# Sequence variants of an 86-residue minibinder against a 4Fe-4S dicluster domain-containing protein

The target is a 4Fe-4S dicluster domain-containing protein from the Bacteroidota/Chlorobiota group.

Target sequence: MAVLITDDCISCQACEVECPNNAIYAAGDEWLLGGDSHPALNDDHTYIAFDKCTECVGFHDEPQCIPACPSDAIVPDPDRQESNDELLAKKAKLDEIGR

Starting binder sequence: SRRRLERILRRARSLSDAEGLYALVEFYKIVKRRLKRDSRLRRRHRRDFDEIKRMLQNHFASLFSGRSFSVSRLIDEMERFLRAIN

In silico complex, binder last:
């Protein structure tokens, strides 16, 4: 499953440096995909741009952001289930167009 | 342990406000972990713990927006909290 950041987040951004896809953004910041800017997905705390998250498939065996979170705010998103093949395809697209 | 938590707070007072804020994340992490294991302690101190979380959130918002802030009141609240849970 994709991951999301809950309102348990203390906005420290420790998770950001662990993301190989540059998918993690500060509250209120626009997010980037292939050089294009997109509206912030959350104004209250750190957030994950879902379209850039592969659950670390293609880089690591496990999501690296989860153990970095001091408030345990990063959890599976049951509304965004993606197969391993879908995540690999997403990685290939990100490799092509830029993060 | 109480001694480790006291040491963290003492060190945070000796650092700049930004460096101190990051040191206080370690305090928060240890306390949150203890409260997760002890539901009676968590329920008894929920309001005070939520206040500490909110103060951390506000300070990080200030840090990343370039606003000035001081961690000394947060450290005082954390000391009070530490005495209350021990």
């Amino acid at each position: 499953m994709a991951v999301l950041i809950t309102d348990d987040c203390i906005s420290c951004q420790a998770c950001e440096v662990e993301c190989p896809n540059n998918a993690i953004y500060a509250a209120g910041d626009e997010w980037l995909l292939g050089g294009d800017s997109h509206p912030a997905l959350n104004d209250d705390h750190t957030y994950i741009a879902f379209d850039k998250c592969t659950e670390c498939v293609g880089f690591h065996d496990e999501p690296q952001c989860i153990p970095a979170c001091p408030s345990d705010a990063i959890v599976p998103d049951p509304d965004r289930q993606e197969s391993n093949d879908e995540l690999l395809a997403k990685k290939a697209k990100l490799d092509e167009i830029g993060r | 342990s109480r001694r480790r938590l006291e040491r963290i707070l003492r060190r945070a007072r000796s650092l700049s406000d930004a460096e101190g804020l990051y040191a206080l994340v370690e305090f928060y992490k240890i306390v949150k972990r203890r409260l997760k294991r002890d539901s009676r302690l968590r329920r008894r101190h929920r309001r005070d713990f939520d206040e500490i979380k909110r103060m951390l959130q506000n300070h990080f918002a200030s840090l990343f927006s370039g606003r000035s802030f001081s961690v000394s009141r947060l450290i005082d609240e954390m000391e009070r909290f530490l005495r209350a849970i021990n």

All structures and binding outcomes below are computed predictions; none comes from a laboratory measurement.

## K32R + Q57E + F64W

The variant K32R + Q57E + F64W is about as likely to bind as the starting design, by the model, so the starting design remains the running best. On the binder's helix 2, Lys32 lies against the target's Ser71; Arg32 keeps that contact and adds a hydrogen bond to the Ser71 backbone and a salt bridge with the target's Asp72. On helix 3, Gln57 hydrogen-bonds to the backbone of the target's Cys9 and rests on Ile10, whereas Glu57 keeps only Ile10. Phe64, also on helix 3, covers the target's Cys12 and Gln13; Trp64 keeps Gln13 and gains a hydrogen bond to the Ser11 backbone. The gains may be offset by placing a negative Glu57 near the acidic Asp7 and Asp8 of the target.

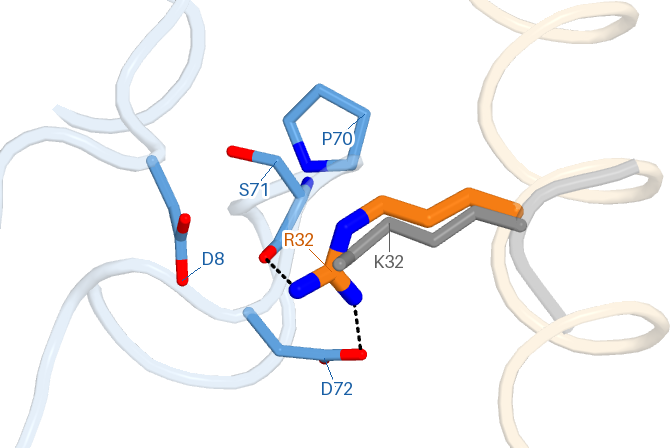
Close-up of K32R, with the old side chain in gray, the new one in orange and the target's Asp8, Pro70, Ser71 and Asp72 in blue. Dashes in these pictures mark polar contacts in a single prediction; the description keeps to bonds found in a majority of the models.

## K36Y + F60T + F64Y

The variant K36Y + F60T + F64Y is less likely to bind than the running best, by the model, and is not carried forward. The prediction does not settle on a placement for it, so its new contacts cannot be read. In the running best, Phe60 and Phe64 on helix 3 both lie against the target, Phe60 on Ser11 and Cys12, Phe64 on Cys12 and Gln13. Lys36 on helix 2 makes only marginal contact with Asp72. Thr60 is much smaller than phenylalanine and has no ring, which probably leaves part of this surface uncovered, though the three mutations cannot be separated.

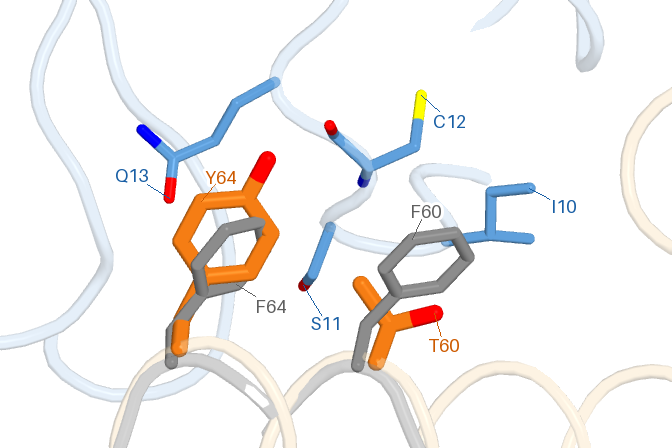
Close-up of F64Y and F60T, laid onto the earlier design's pose, near the target's Ile10, Ser11, Cys12 and Gln13.

## K32L + Q57R + F64W

The variant K32L + Q57R + F64W is much more likely to bind than the running best, by the model, and all three mutations are carried forward. Arg57 keeps glutamine's hydrogen bond to the Cys9 backbone and its contact with Ile10. It adds a hydrogen bond to the backbone of the target's Asp7, a salt bridge with the Asp7 side chain, and contacts with Ser11 and His45. Leu32 shifts from Ser71 to Asp8, and Trp64 hydrogen-bonds to the Cys12 backbone. Among unmutated binder residues, Tyr28 gains a hydrogen bond to the Asp8 backbone, Arg33 a salt bridge with Asp72, and Lys36 one with Asp8. A positive charge at position 57 plausibly suits this acidic loop, but the gain belongs to the set.

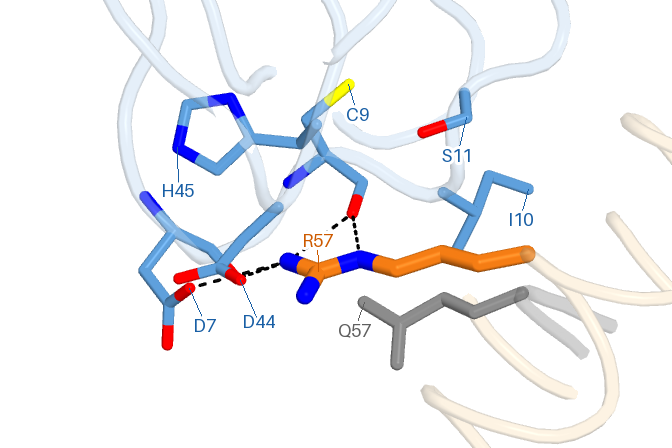
Close-up of Q57R near the target's Asp7, Cys9, Ile10, Ser11, Asp44 and His45.

## Y28H + F60S

The variant Y28H + F60S is much less likely to bind than the running best, by the model, which stays unchanged. Tyr28 on helix 2 rests on the target's Ile10 and Ser71 and hydrogen-bonds to the Asp8 backbone, while Phe60 on helix 3 covers Ile10, Ser11 and Cys12. No dependable placement emerges for the variant. Both mutations replace a large aromatic side chain with a smaller, more polar one, a likely poor exchange around Ile10, but their shares in the loss are unknown.

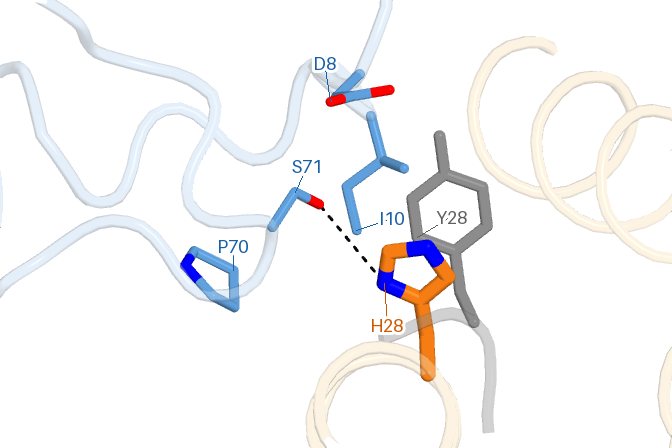
Close-up of Y28H near the target's Asp8, Ile10, Pro70 and Ser71.

## R33E + K53I + R57M

The variant R33E + K53I + R57M is predicted to be much less likely to bind than the running best, and none of its mutations is kept. Before the change, Arg33 on helix 2 pairs with the target's Asp72. On helix 3, Lys53 and Arg57 both form salt bridges with Asp7 and hydrogen bonds to its backbone, and Arg57 also reaches Cys9, Ile10, Ser11 and His45. The variant's own contacts are not resolved. Three positive charges facing acidic residues disappear, one of them replaced by a negative charge, which probably weakens the electrostatic match.

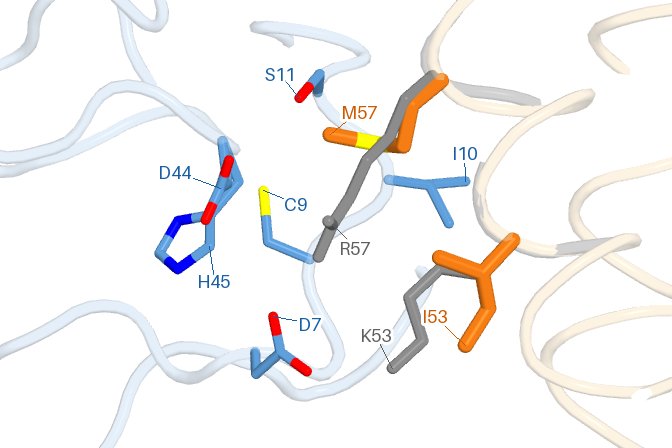
Close-up of R57M and K53I, laid onto the earlier design's pose, near the target's Asp7, Cys9, Ile10, Ser11, Asp44 and His45.

## L32K + R57Q + N58T

The variant L32K + R57Q + N58T is much less likely to bind than the running best, by the model, which is retained. Its first two mutations restore the starting residues. Lys32 returns to Ser71, and Gln57 keeps the Cys9 backbone hydrogen bond and Ile10 but loses Asp7, Ser11 and His45. Neither Asn58 nor Thr58 on helix 3 has a lasting contact with the target. The salt bridges of Arg33 and Lys36 and the Tyr28 hydrogen bond to Asp8 vanish as well. Glutamine's lack of charge may account for part of the loss, since it cannot pair with Asp7.

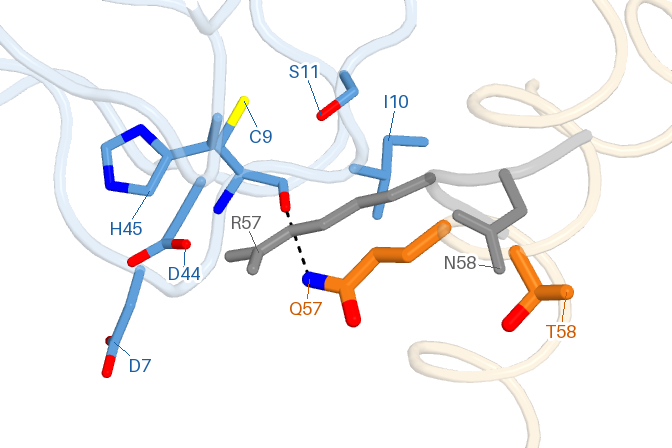
Close-up of R57Q and N58T near the target's Asp7, Cys9, Ile10, Ser11, Asp44 and His45.

## Y28Q

The single mutation Y28Q makes the binder much less likely to bind than the running best, by the model, and is dropped. Here the effect belongs to one residue. Tyr28 lies on Ile10 and Ser71 and hydrogen-bonds to the Asp8 backbone; with Gln28, the model finds no reliable placement. Glutamine is polar but has no aromatic ring, so the ring's cover over Ile10 is probably part of what position 28 supplies.

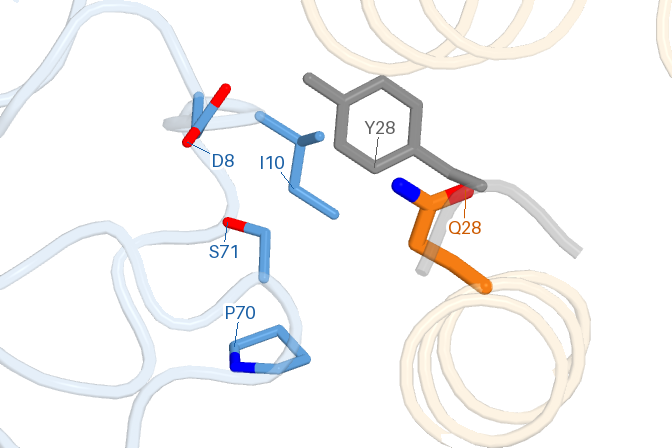
Close-up of Y28Q near the target's Asp8, Ile10, Pro70 and Ser71.

## K53H

The single mutation K53H makes the binder more likely to bind than the running best, by the model, and is carried forward. His53 keeps the hydrogen bond to the Asp7 backbone, gives up lysine's salt bridge with Asp7, and now rests on Asp8. Other contacts rearrange: Leu32 moves from Asp8 to Ser71, Lys36 switches its salt bridge from Asp8 to Asp72, Trp64 gains a hydrogen bond to the Ser11 backbone, and Tyr28 loses its hydrogen bond to Asp8. With contacts both gained and lost, the list does not clearly explain the improvement.

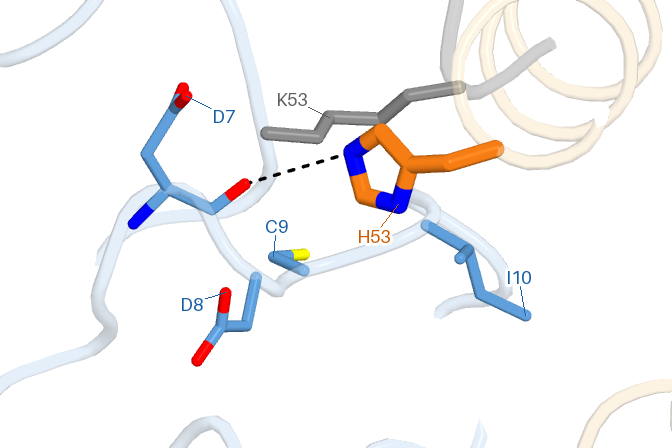
Close-up of K53H near the target's Asp7, Asp8, Cys9 and Ile10.

## V25I + L56F + R57L

The variant V25I + L56F + R57L is much less likely to bind than the running best, by the model, and is set aside. Val25 on helix 2 touches the target's Ile10 and Pro70, and Leu56 on helix 3 also touches Ile10. Arg57 holds Asp7 by a salt bridge, hydrogen-bonds to the backbones of Asp7 and Cys9, and contacts Ile10 and His45. The variant has no trustworthy placement to compare. Leu57 cannot replace arginine's charge or hydrogen bonds, a likely contributor, although the two changes of size beside Ile10 may matter too.

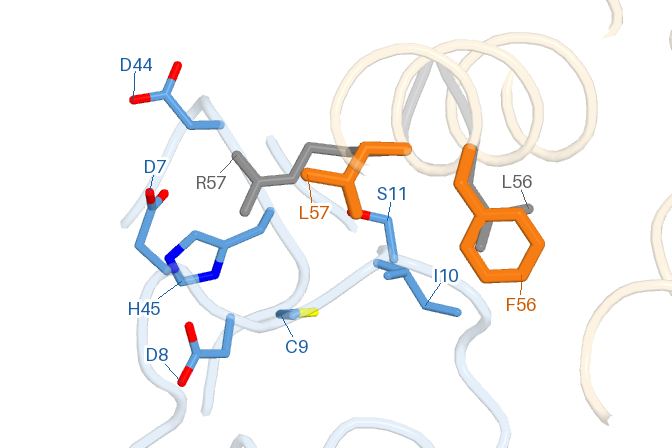
Close-up of R57L and L56F, laid onto the earlier design's pose, near the target's Asp7, Asp8, Cys9, Ile10, Ser11, Asp44 and His45.

## L32R + W64L

The variant L32R + W64L is much less likely to bind than the running best, by the model, which keeps its place. Arg32 holds on to Ser71 and adds a hydrogen bond to its backbone, plus salt bridges with Asp8 and Asp72. Leu64 still touches Gln13 but loses tryptophan's hydrogen bond to the Ser11 backbone. The new charged contacts evidently do not rescue the prediction. Losing the large, hydrogen-bonding tryptophan may be costly, but the pair leaves this unproven.

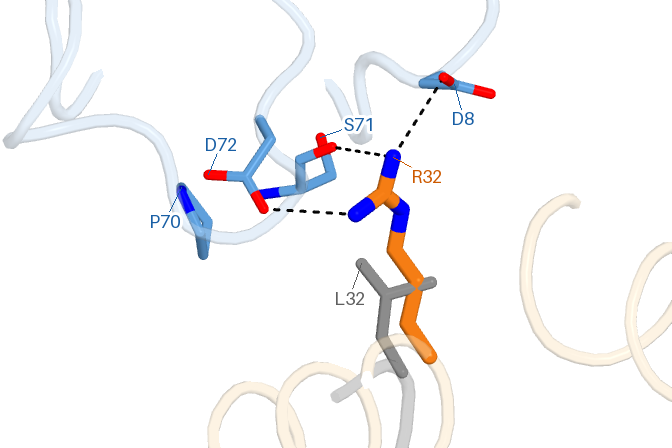
Close-up of L32R near the target's Asp8, Pro70, Ser71 and Asp72.

## M55E + L63A + S68P

The variant M55E + L63A + S68P is much less likely to bind than the running best, by the model, so none of the three is adopted. Met55 and Leu63 on helix 3, and Ser68 in a loop, have no lasting contact with the target, and the variant yields no clear placement. Lost target contacts therefore do not explain the result. One possibility is that the oily Met55 and Leu63 help hold the binder itself together, which a charged glutamate and a small alanine would do less well.

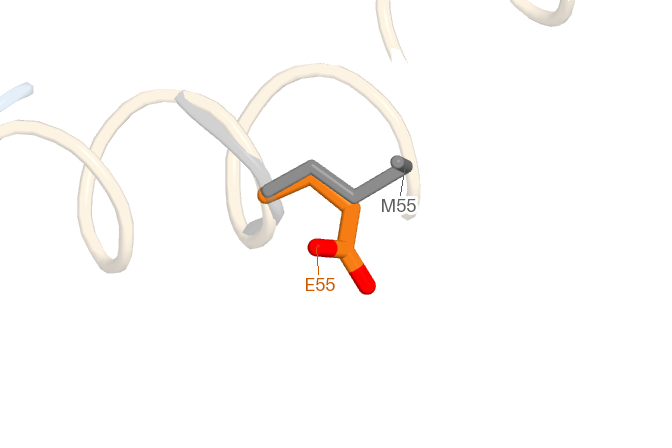
Close-up of M55E, laid onto the earlier design's pose, with no target residue near enough to be drawn.

## L56F + R57M

The variant L56F + R57M is much less likely to bind than the running best, by the model, and goes no further. Leu56 rests on Ile10, next to Arg57 with its salt bridge to Asp7, its hydrogen bonds to the Asp7 and Cys9 backbones, and its contacts with Ile10 and His45. The model offers no firm placement once both change. Methionine is flexible and fairly long but uncharged, so losing the pairing with Asp7 is a plausible cause; the bulkier Phe56 could also contribute.

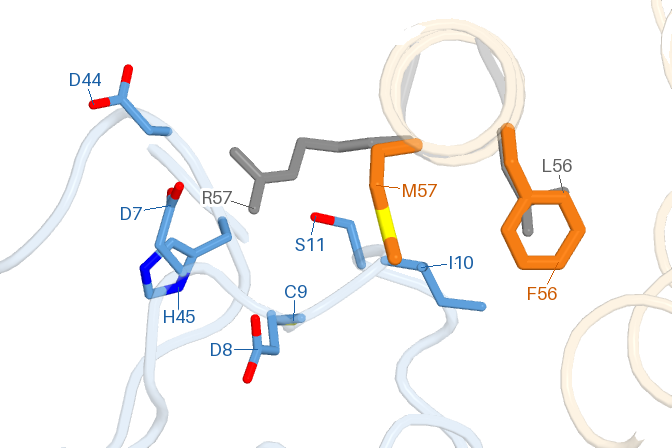
Close-up of R57M and L56F, laid onto the earlier design's pose, near the target's Asp7, Asp8, Cys9, Ile10, Ser11, Asp44 and His45.

## K29Q + K36Y

The variant K29Q + K36Y is much less likely to bind than the running best, by the model, and is not retained. Both positions are on helix 2: Lys29 lies along the target's Pro70, and Lys36 forms a salt bridge with Asp72. Where Gln29 and Tyr36 would settle is unclear. Tyrosine carries no positive charge to pair with Asp72, which probably hurts, but the contribution of Gln29 cannot be told apart.

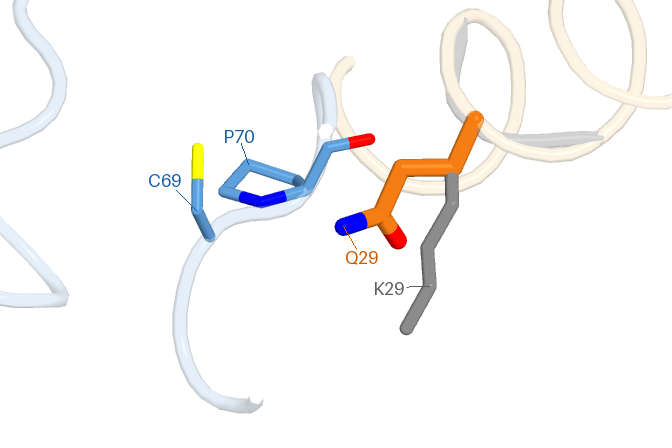
Close-up of K29Q, laid onto the earlier design's pose, near the target's Cys69 and Pro70.

## K29R + A61H

The variant K29R + A61H is more likely to bind than the running best, by the model, and both mutations are carried forward. Arg29 keeps lysine's contact with Pro70 and its positive charge. On helix 3, Ala61 has no lasting contact with the target, whereas His61 hydrogen-bonds to Ser11 and to the backbone of the target's Asp44. These new polar contacts are the likelier source of the gain, since position 29 changes little, but neither mutation is tested alone.

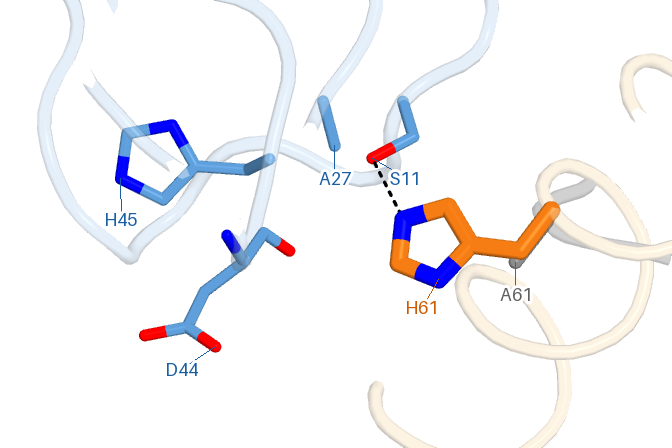
Close-up of A61H near the target's Ser11, Ala27, Asp44 and His45.

## Y28W + R29V + L32V

The variant Y28W + R29V + L32V is much less likely to bind than the running best, by the model, which stands. All three positions are on helix 2. Trp28 only grazes Ile10 and loses tyrosine's contact with Ser71. Val29 still meets Pro70, while Val32 no longer holds Ser71 as leucine does. Tryptophan's extra bulk may fit poorly here, and valine may be too short at position 32.

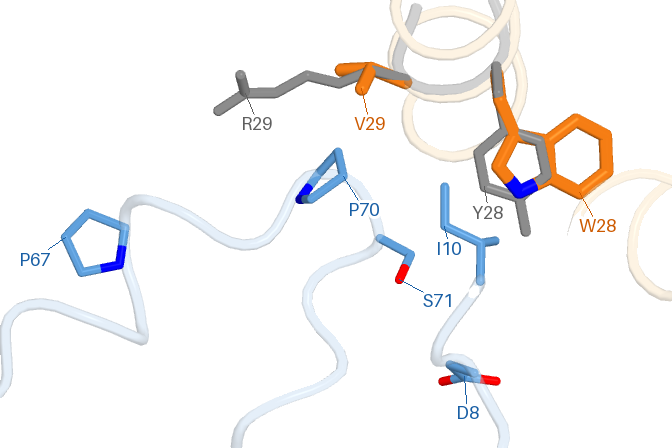
Close-up of Y28W and R29V near the target's Asp8, Ile10, Pro67, Pro70 and Ser71.

## L32H + H53N

The variant L32H + H53N is less likely to bind than the running best, by the model, and is passed over. His32 keeps Ser71 and adds hydrogen bonds to its backbone and to Asp72. Asn53 hydrogen-bonds to the Asp8 backbone, in place of histidine's hydrogen bond to Asp7 and contact with Asp8. Elsewhere Arg33 gains a salt bridge with Asp72, but Arg57 loses its own with Asp7, and Trp64 leaves Cys12. Losing the Arg57 charge pair may outweigh the polar gains on helix 2.

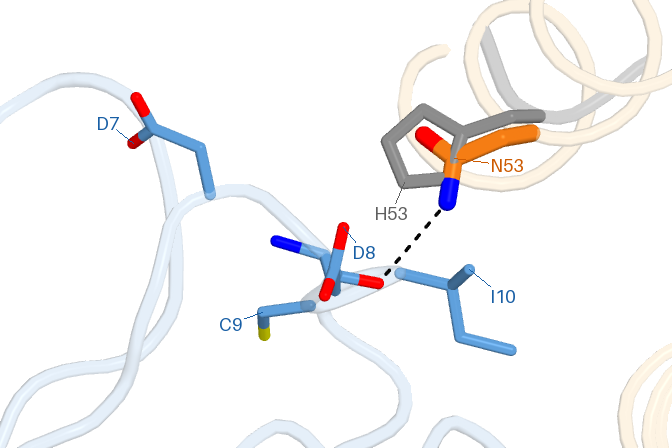
Close-up of H53N near the target's Asp7, Asp8, Cys9 and Ile10.

## Y28F + R29L + L56H

The variant Y28F + R29L + L56H is much less likely to bind than the running best, by the model, and is discarded. Tyr28 touches Ile10 and Ser71, Arg29 touches Pro70, and Leu56 touches Ile10; the variant's replacements have no dependable placement. Phe28 keeps the ring and loses only the hydroxyl, so the more polar His56 beside the oily Ile10 may be the greater problem. The set does not settle the matter.

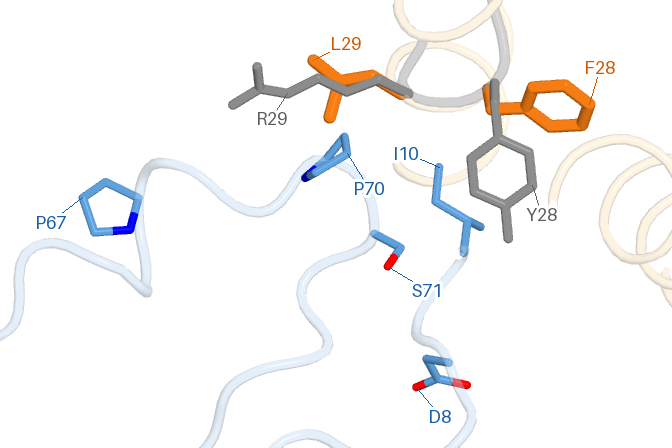
Close-up of R29L and Y28F, laid onto the earlier design's pose, near the target's Asp8, Ile10, Pro67, Pro70 and Ser71.

## V25I + R29P

The variant V25I + R29P is much less likely to bind than the running best, by the model, and is left out. Val25 contacts Ile10 and Pro70, and Arg29 contacts Pro70, all from helix 2. No convincing placement is found for the variant. Proline is generally disruptive within a helix, so Pro29 may disturb the segment that carries these contacts, though Ile25 changes at the same time.

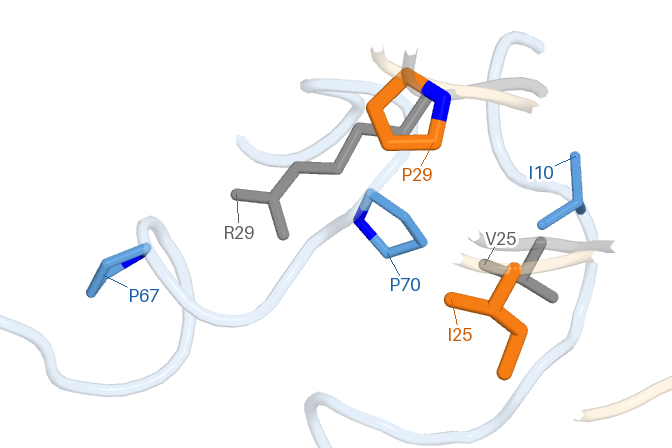
Close-up of V25I and R29P, laid onto the earlier design's pose, near the target's Ile10, Pro67 and Pro70.

## R29V + L56A + R57Q

The variant R29V + L56A + R57Q is much less likely to bind than the running best, by the model, which is unchanged. Val29 still meets Pro70, but Ala56 hardly reaches Ile10. Gln57 keeps the Cys9 backbone hydrogen bond and Ile10 while losing arginine's links to Asp7, His45 and the Asp44 backbone. His53 gains contact with Ile10, and Tyr28 loses Ser71. A smaller side chain at 56 and a missing charge at 57 probably both count.

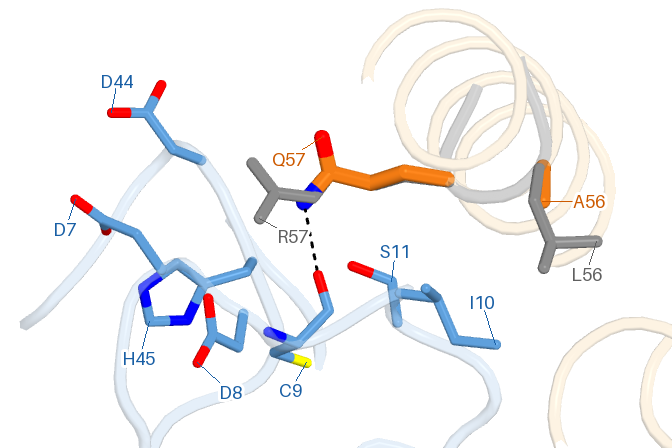
Close-up of R57Q and L56A near the target's Asp7, Asp8, Cys9, Ile10, Ser11, Asp44 and His45.

## The overall best design

The overall best is the variant that introduced K29R + A61H. Relative to the starting design it carries K29R, K32L, K53H, Q57R, A61H and F64W, and it is much more likely to bind, by the model.

Final binder sequence: SRRRLERILRRARSLSDAEGLYALVEFYRIVLRRLKRDSRLRRRHRRDFDEIHRMLRNHFHSLWSGRSFSVSRLIDEMERFLRAIN

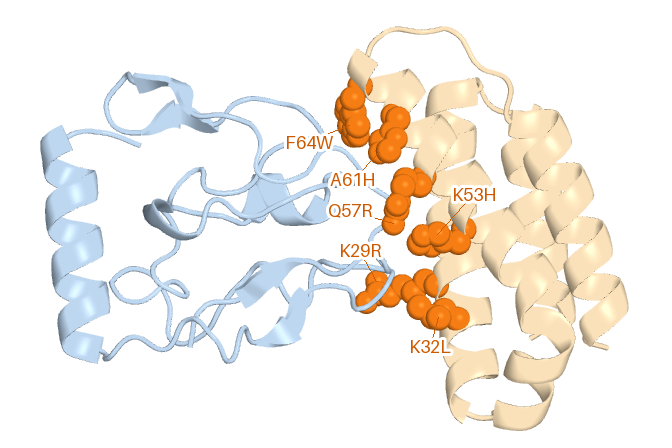
The whole final complex, with the target in pale blue, the binder in pale orange and the side chains that differ from the start as orange spheres.

## What this target wants from a binder

The predictions favor two neighboring helices that grip the target's loop from Asp7 to Gln13 and its stretch from Pro70 to Asp72, with helix 3 also reaching Asp44 and His45.

On helix 3, position 57 favors arginine, which combines charge for Asp7 with hydrogen bonds to the loop backbone. Glutamine, methionine and leucine appear only in variants that fall well behind, and glutamate only in one that draws level, always alongside other mutations. Position 53 favors histidine over lysine, a comparison made in isolation. Position 61 appears to favor a side chain able to hydrogen-bond, such as histidine. Aromatic residues look suited to positions 60 and 64, with tryptophan at 64 in the best design, and leucine seems to fit position 56 beside Ile10.

On helix 2, tyrosine at position 28 has the firmest support, because replacing it with glutamine alone is strongly unfavorable. Valine at 25, a long positive side chain at 29, leucine at 32 and lysine at 36 are also favored, with less certainty, since their alternatives were tested only in combination. At position 32, extra polar contacts did not bring a better prediction.

The predictions advise against removing positive charge opposite Asp7 and Asp72 without a replacement contact, shrinking the side chains around Ile10, and placing proline within helix 2. They also urge caution at positions 55, 63 and 68: having no contact with the target does not make a residue free to change.